The starting design was a 119-residue nanobody modelled against a HicB-like antitoxin domain-containing protein from the Microgenomates group. All three of its binding loops met a target surface of strands and a neighbouring helix.

Target sequence: MRNKINQILSSNLHALLWREERWYVNECIELQLASQGKTKPEALKNLEEAIELYLEDEKVVPPKGYSDIELHNLSDMHSYA

Starting design: EVQLVESGGGLVQPGGSLTLSCAASGFTLRSGMSAWYRQAPGKKRELVAGITLSGSTDYMDSVKGRFTISRDNAKNSVYLQMNSLRAEDTAVYYCATWPPWLGKDEEVWGQGTLVTVSS

The predicted pose of the binder on its target:
């Protein structure tokens, strides 16, 4: 039974995904855990499994995901007050 | 402490074979990505082969069909089977891994094992 996967899904966790050379890389921002894959779907699946393995080893419940997440391009900023 | 120890390097004739081993301690290799890199004198370190958490693999073009990366989760080890070796394969070979909790920016490296392909 995959109780940790169900807990991960209900926690509303978030991944940032990007390309580095030959791999897609993604990181769960709430847990700061990373994984990789040859395709975007593979990287996401591997990250879910990496989270599951981590939570099992550490015997912890996943945190609630962040709310109201935004992604900003800092090159769109002109000045700092 | 997270450590990687490579072994299996040596002197071999062209066309020969070697198996490199990389044993991990202090964490479970299955949880992250692992790779073999190599560096020849005067050249940049280059990725030779990689294996993801799910077991998918990728190889540099010049070694496809000759080298095979594999992982044995029970032995907590990654291997590089090298067949049909050529003089240009001469290099120090390094094992690397990316534990998930170190994030995207930190990896663990072994000290390397020398492979010399020479008549």
């Amino acid at each position: 039974m995959r109780n940790k996967i169900n807990q991960i899904l209900s926690s509303n966790l978030h991944a940032l995904l990007w390309r580095e050379e030959r791999w897609y890389v993604n990181e769960c921002i709430e847990l700061q855990l990373a994984s990789q894959g040859k395709t975007k779907p593979e990287a996401l699946k591997n990250l879910e499994e990496a989270i599951e393995l981590y939570l099992e080893d550490e015997k912890v419940v996943p945190p609630k995901g962040y709310s109201d997440i935004e992604l900003h391009n800092l090159s769109d900023m002109h000045s700092y007050a | 402490e997270v450590q990687l120890v490579e072994s299996g390097g040596g002197l071999v004739q062209p066309g020969g074979s070697l198996t490199l081993s990389c044993a991990a301690s202090g964490f479970t290799l299955r949880s992250g990505m692992s790779a073999w890199y190599r560096q020849a004198p005067g050249k940049k370190r280059e990725l030779v082969a990689g294996i993801t958490l799910s077991g998918s693999t990728d190889y540099m073009d010049s070694v496809k069909g000759r080298f095979t990366i594999s992982r044995d989760n029970a032995k907590n080890s990654v291997y590089l089977q090298m067949n049909s070796l050529r003089a240009e394969d001469t290099a120090v070979y390094y094992c690397a891994t990316w534990p998930p909790w170190l994030g995207k920016d930190e990896e663990v490296w072994g000290q390397g094992t020398l492979v010399t392909v020479s008549s």

Residues are numbered sequentially along each chain, not by an antibody scheme. CDR1 reached from the target's Trp23 to Glu49, CDR2 ran from Arg22 to the helix bearing Glu42 and Asn46, and CDR3 lay against the strand at Ala34. All structures and changes in binding were computed, not measured.

Trial 1 made Ser54Tyr in CDR2, where the serine hydrogen-bonded to target Glu42 and Asn46. The predicted effect on affinity was strongly detrimental. No reliable binding pose emerged, perhaps because the ring could not fit so close to the helix.

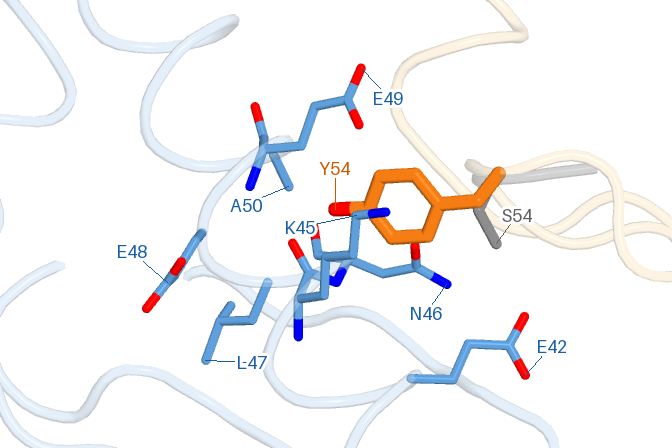
Ser54Tyr laid onto the earlier pose, with the old side chain gray, the new one orange, and target residues including Glu42 and Asn46 blue. Each close-up shows one of several predicted models, with close polar atoms joined by dashes; the discussion ignores those that don't recur across predictions.

Trial 2 made Met33Asp/Gly103Thr. Met33 in CDR1 rested on target Trp23 and Gln36, while Gly103 in CDR3 grazed Glu27, Gln32 and Ala34. Here the pair sharply lowered predicted binding. The nanobody could not be placed with confidence. Burying a charge against tryptophan may have been costly, but neither mutation was tested alone.

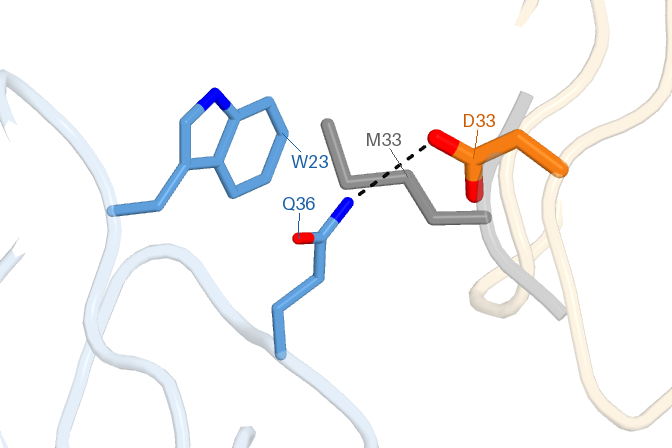
Met33Asp beside target Trp23 and Gln36.

Trial 3 made Thr52Asp/Lys104Asp. Thr52 in CDR2 touched target Trp23 and hydrogen-bonded to Glu42, and Lys104 in CDR3 lay against target Trp18. Under these mutations, computed affinity moved far downward. The pose became uncertain, possibly because the added negative charge suited this partly acidic surface poorly.

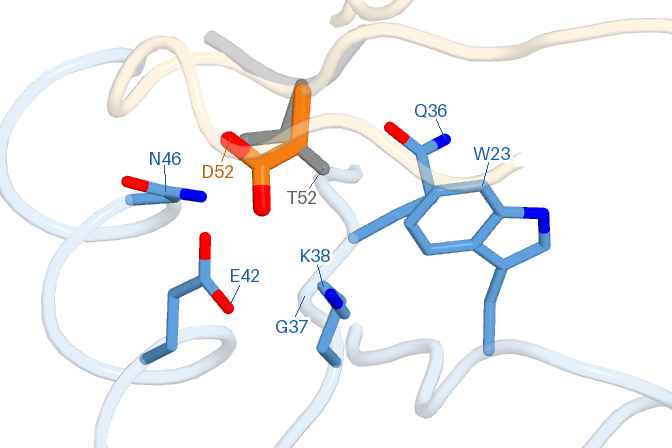
Thr52Asp laid onto the earlier pose, near target Trp23 and Glu42.

Trial 4 made Thr52Asp alone, at the same contact with target Trp23 and Glu42. The expected effect was detrimental, though less so than the pair's. Again no dependable pose was found. Aspartate probably repelled Glu42, and Lys104Asp appeared to have added to the previous loss.

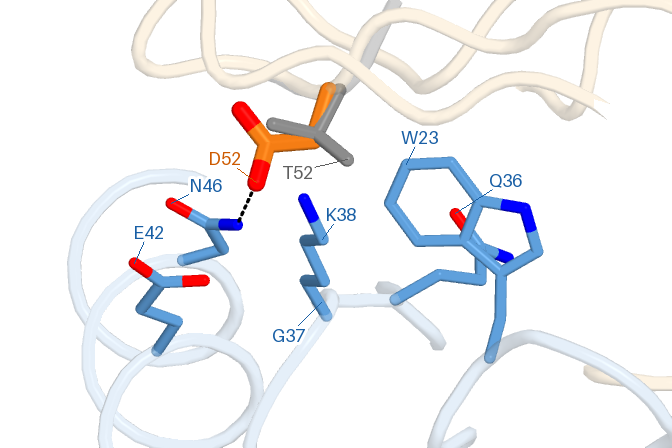
Thr52Asp among target Trp23, Gln36, Lys38 and Glu42.

Trial 5 made Arg30Met/Pro100Ile. Arg30 in CDR1 formed a salt bridge with target Glu49 and touched target Leu53. Pro100 in CDR3 sat against target Leu33 and Ala50, with a backbone hydrogen bond to Ala34. Here the mutations greatly lowered modelled binding. They left no trustworthy structure from which to apportion the loss.

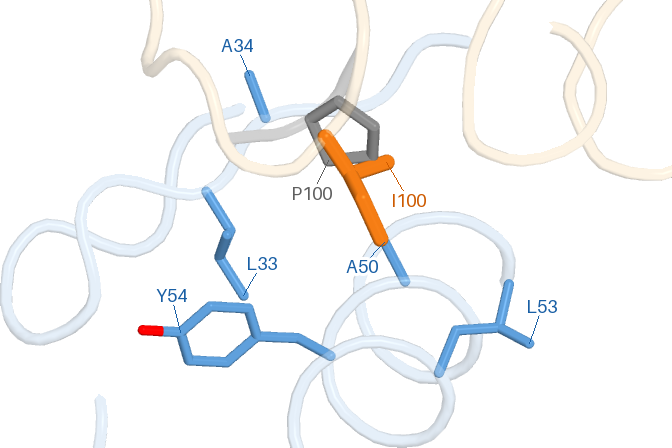
Pro100Ile near target Leu33, Ala34, Ala50 and Tyr54.

Trial 6 made only Pro100Ile, beside the target's Ala34 strand. Under this mutation, predicted affinity moved steeply downward. The pose was again unresolved. Proline restricts the backbone, so it may have held CDR3 in a shape suited to pairing with the strand.

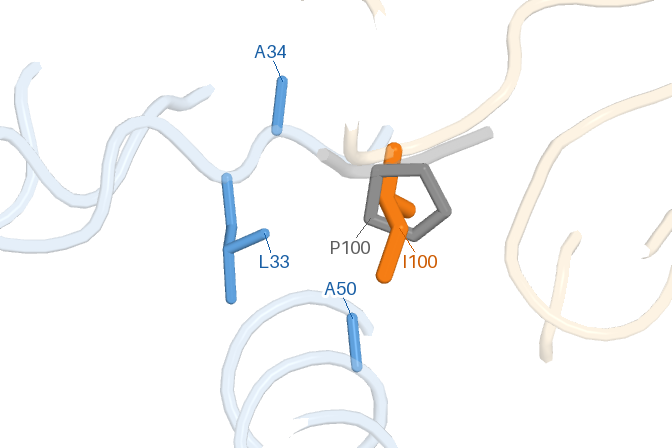
Pro100Ile beside target Leu33, Ala34 and Ala50.

Trial 7 made Trp101Lys in CDR3, where the tryptophan only brushed target Gln32, Leu33 and Tyr54. The predicted effect on affinity was beneficial, and the variant replaced the start as the working design. Lys101 leaned on target Leu33, while binder Leu102 gained packing against target Glu27 and Gln32 and a backbone hydrogen bond with Gln32. Removing a bulky, poorly engaged ring probably let the loop settle along the strand. This apparently outweighed losing the binder's Arg30 salt bridge and Lys104 contact.

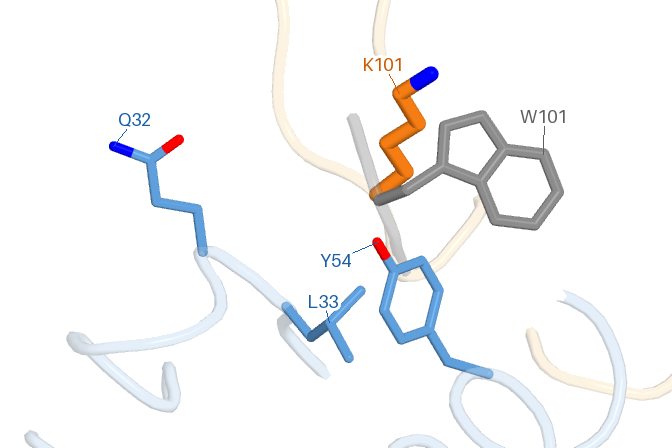
Trp101Lys beside target Gln32, Leu33 and Tyr54.

Trial 8 made Lys101Arg/Leu102Ile. The lysine touched target Leu33, and the leucine covered target Glu27, Gln32 and Ala34. Here the pair lowered computed binding. Ile102 kept the leucine's contacts and Arg101 added target Tyr54, but binder Pro100 lost its packing on target Ala50. The loop may have shifted, although the contacts gave no clear explanation.

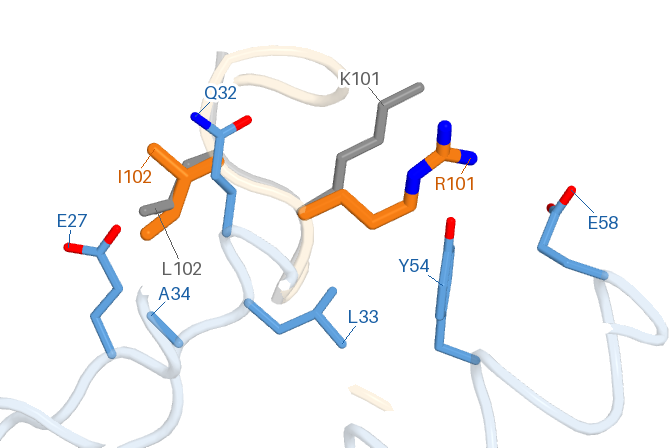
Lys101Arg/Leu102Ile near target Glu27, Gln32, Leu33 and Tyr54.

Trial 9 made Thr52Phe, replacing the threonine that contacted target Trp23 and Glu42. Under this mutation, predicted affinity moved upward, and it joined the working design. The ring spread across target Trp23, Gln36, Gly37 and Lys38. The binder's framework Leu47 also reached Trp23, its Arg30 regained the salt bridge, and its Lys64 no longer sat near the like-charged target Arg22. Broader packing seemed to repay the hydrogen bonds to Glu42 lost from binder positions 52 and 54.

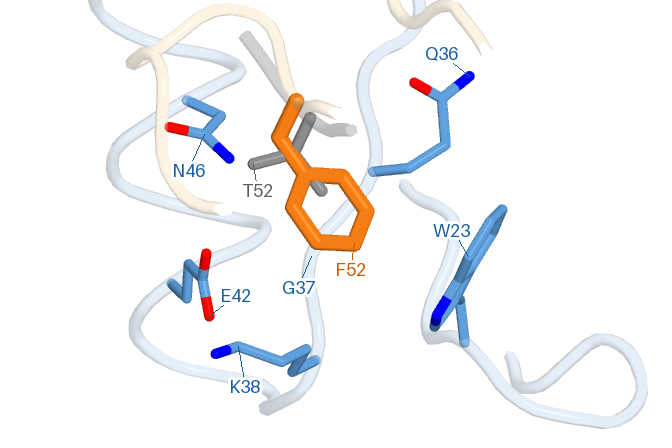
Thr52Phe among target Trp23, Gln36, Gly37 and Lys38.

Trial 10 made Phe52Trp/Lys101Trp. Phe52 covered the target's Trp23 patch, while Lys101 touched target Leu33 and now hydrogen-bonded to the backbone of Leu31. The modelled effect was severely detrimental. No convincing pose remained. Restoring Trp101 undid an earlier gain, so the loss could not be assigned to crowding at position 52.

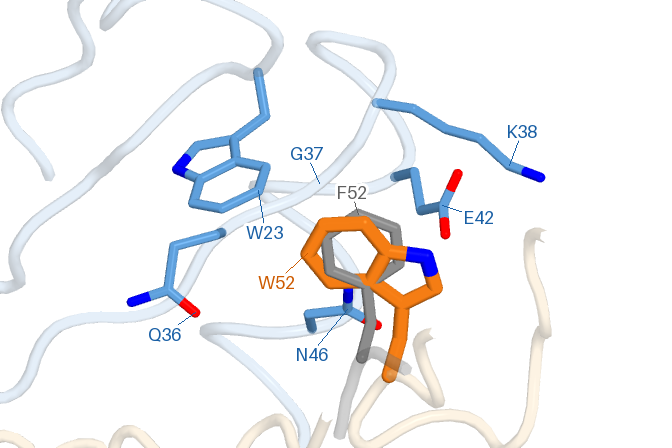
Phe52Trp among target Trp23, Gln36, Gly37 and Lys38.

Trial 11 made Leu53Val in CDR2, where the binder's leucine lay against Glu49, Ala50 and Leu53 of the target helix. Here the mutation kept predicted binding about steady and was not retained. Valine touched only Glu49, but binder Arg30 picked up target Leu53, perhaps compensating for the shorter side chain.

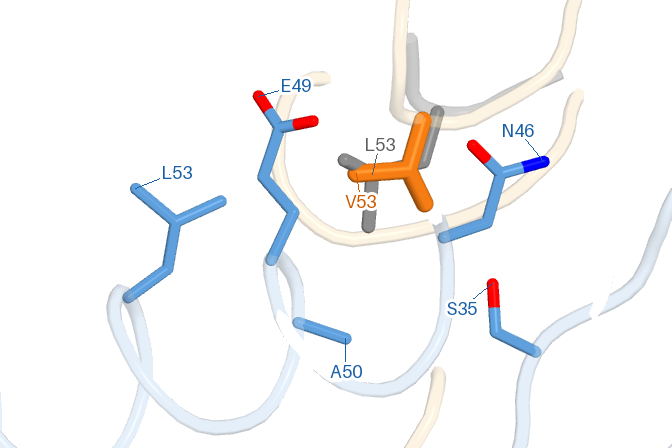
Binder Leu53Val beside target Glu49, Ala50 and Leu53.

Trial 12 made Met33Leu/Trp98Gly. Met33 rested on target Trp23 and Gln36, and Trp98 in CDR3 only skimmed Gln36. Under this pair, expected affinity moved far downward. Leu33 kept both partners, Gly98 had no stable contact, and the binder lost its Arg30 salt bridge and Lys101 hydrogen bond. Trp98 may have braced the loops from within, but its role was not isolated.

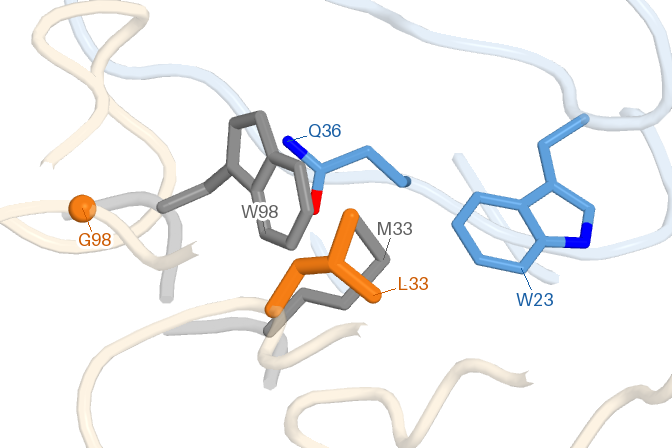
Met33Leu/Trp98Gly near target Trp23 and Gln36.

Trial 13 made Arg30Met, at the salt bridge to target Glu49. The predicted effect on affinity was detrimental. Methionine made only glancing contact with target Leu53, suggesting that this position benefited from positive charge and not merely length.

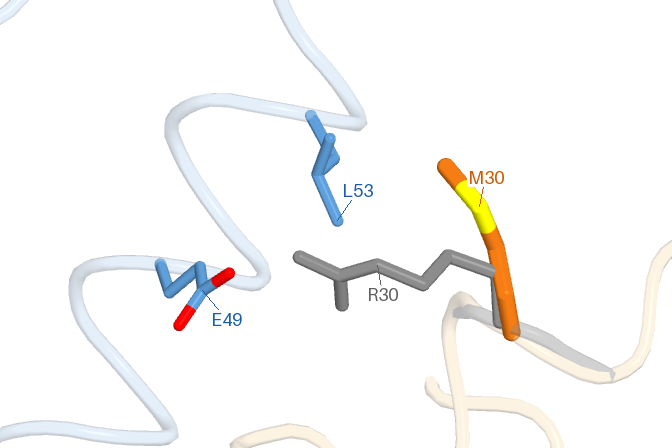
Arg30Met beside target Glu49 and Leu53.

Trial 14 made Pro100Ile in the updated working design, where the proline retained its backbone bond to target Ala34. Here the mutation lowered modelled binding. Isoleucine kept that bond and touched target Ala50, but the binder's Arg30 salt bridge disappeared. Extra packing apparently could not replace proline's control of loop shape.

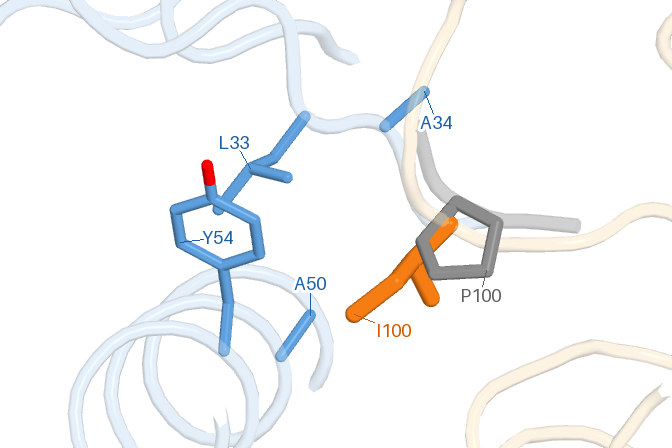
Pro100Ile among target Leu33, Ala34, Ala50 and Tyr54.

Trial 15 made Leu53Val/Ser54Gly. The leucine lay along the target helix, and the serine hydrogen-bonded to target Asn46. Under these mutations, computed affinity moved upward, and both entered the working design. Val53 touched target Glu49, Gly54 bonded to Asn46 through its backbone, and binder Arg30 and Ser31 closed against target Leu53. Because Leu53Val alone had been neutral, glycine probably supplied the gain, by itself or in concert with valine. A tight fit against the helix would also explain the result with tyrosine.

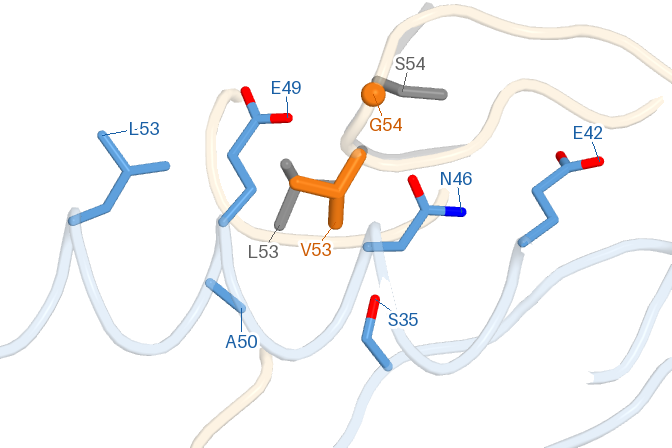
Leu53Val/Ser54Gly beside target Glu42, Asn46, Glu49 and Leu53.

Trial 16 made Pro100Phe/Leu102Ile. The old residues formed backbone bonds with target Ala34 and Gln32, respectively, and the leucine also covered Glu27, Gln32 and Ala34. The expected effect on affinity was detrimental. Phe100 reached target Leu33 and Tyr54, but Ile102 kept only its backbone bond, and binder Arg30 switched from target Glu49 to Asp57. The new ring may have displaced its neighbours.

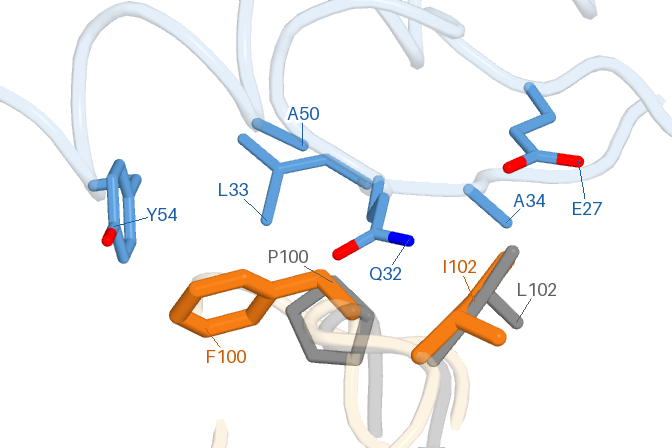
Pro100Phe/Leu102Ile near target Gln32, Leu33, Ala34 and Tyr54.

Trial 17 made Leu102Ile alone, over target Glu27, Gln32 and Ala34. Here the mutation kept predicted binding roughly steady and was not adopted. Isoleucine preserved all the leucine's contacts. This pointed to Pro100Phe as the likely liability in trial 16 and, less directly, to Lys101Arg in trial 8.

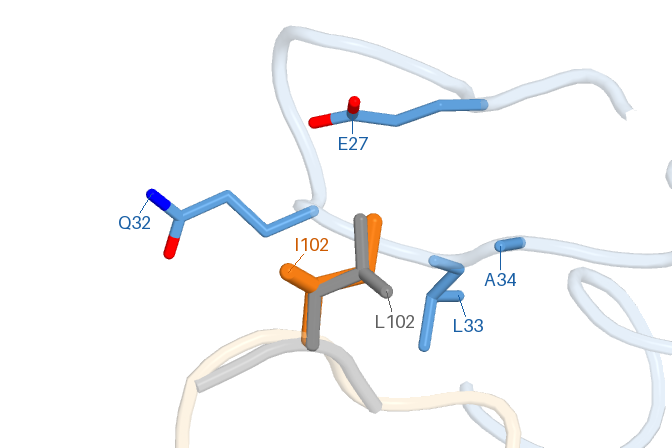
Leu102Ile beside target Glu27, Gln32, Leu33 and Ala34.

The best design overall came from trial 15 and carried Thr52Phe/Leu53Val/Ser54Gly/Trp101Lys. It was predicted to bind far better than the start, with moderate confidence in its modelled interface.

Final design: EVQLVESGGGLVQPGGSLTLSCAASGFTLRSGMSAWYRQAPGKKRELVAGIFVGGSTDYMDSVKGRFTISRDNAKNSVYLQMNSLRAEDTAVYYCATWPPKLGKDEEVWGQGTLVTVSS

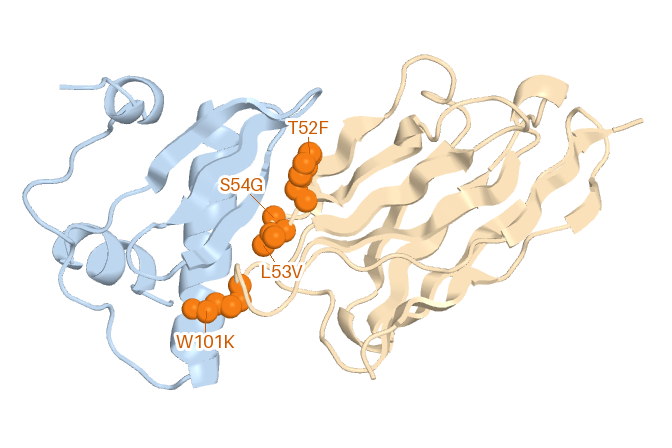
The final complex, with the target pale blue, the binder pale orange, and side chains that differ from the start as orange spheres.

Against this target, the predictions favored a binder that engaged three neighbouring surfaces. Over target Trp23 and Gln36, they favored phenylalanine at binder position 52, with Met33 alongside and Asp58 paired with target Arg22. At the helix, they favored Arg30 opposite target Glu49 and a tiny residue at position 54, while position 53 tolerated leucine or valine. Along the target strand from Gln32 to Ala34, they favored backbone pairing by a loop with proline at 100, lysine at 101, and leucine or isoleucine at 102. They disfavored aspartate at 52, bulky rings at 54 or 101, and replacement of Arg30 or Pro100. Changes to binder Met33 and Trp98 also warranted caution, although that evidence came only from paired mutations.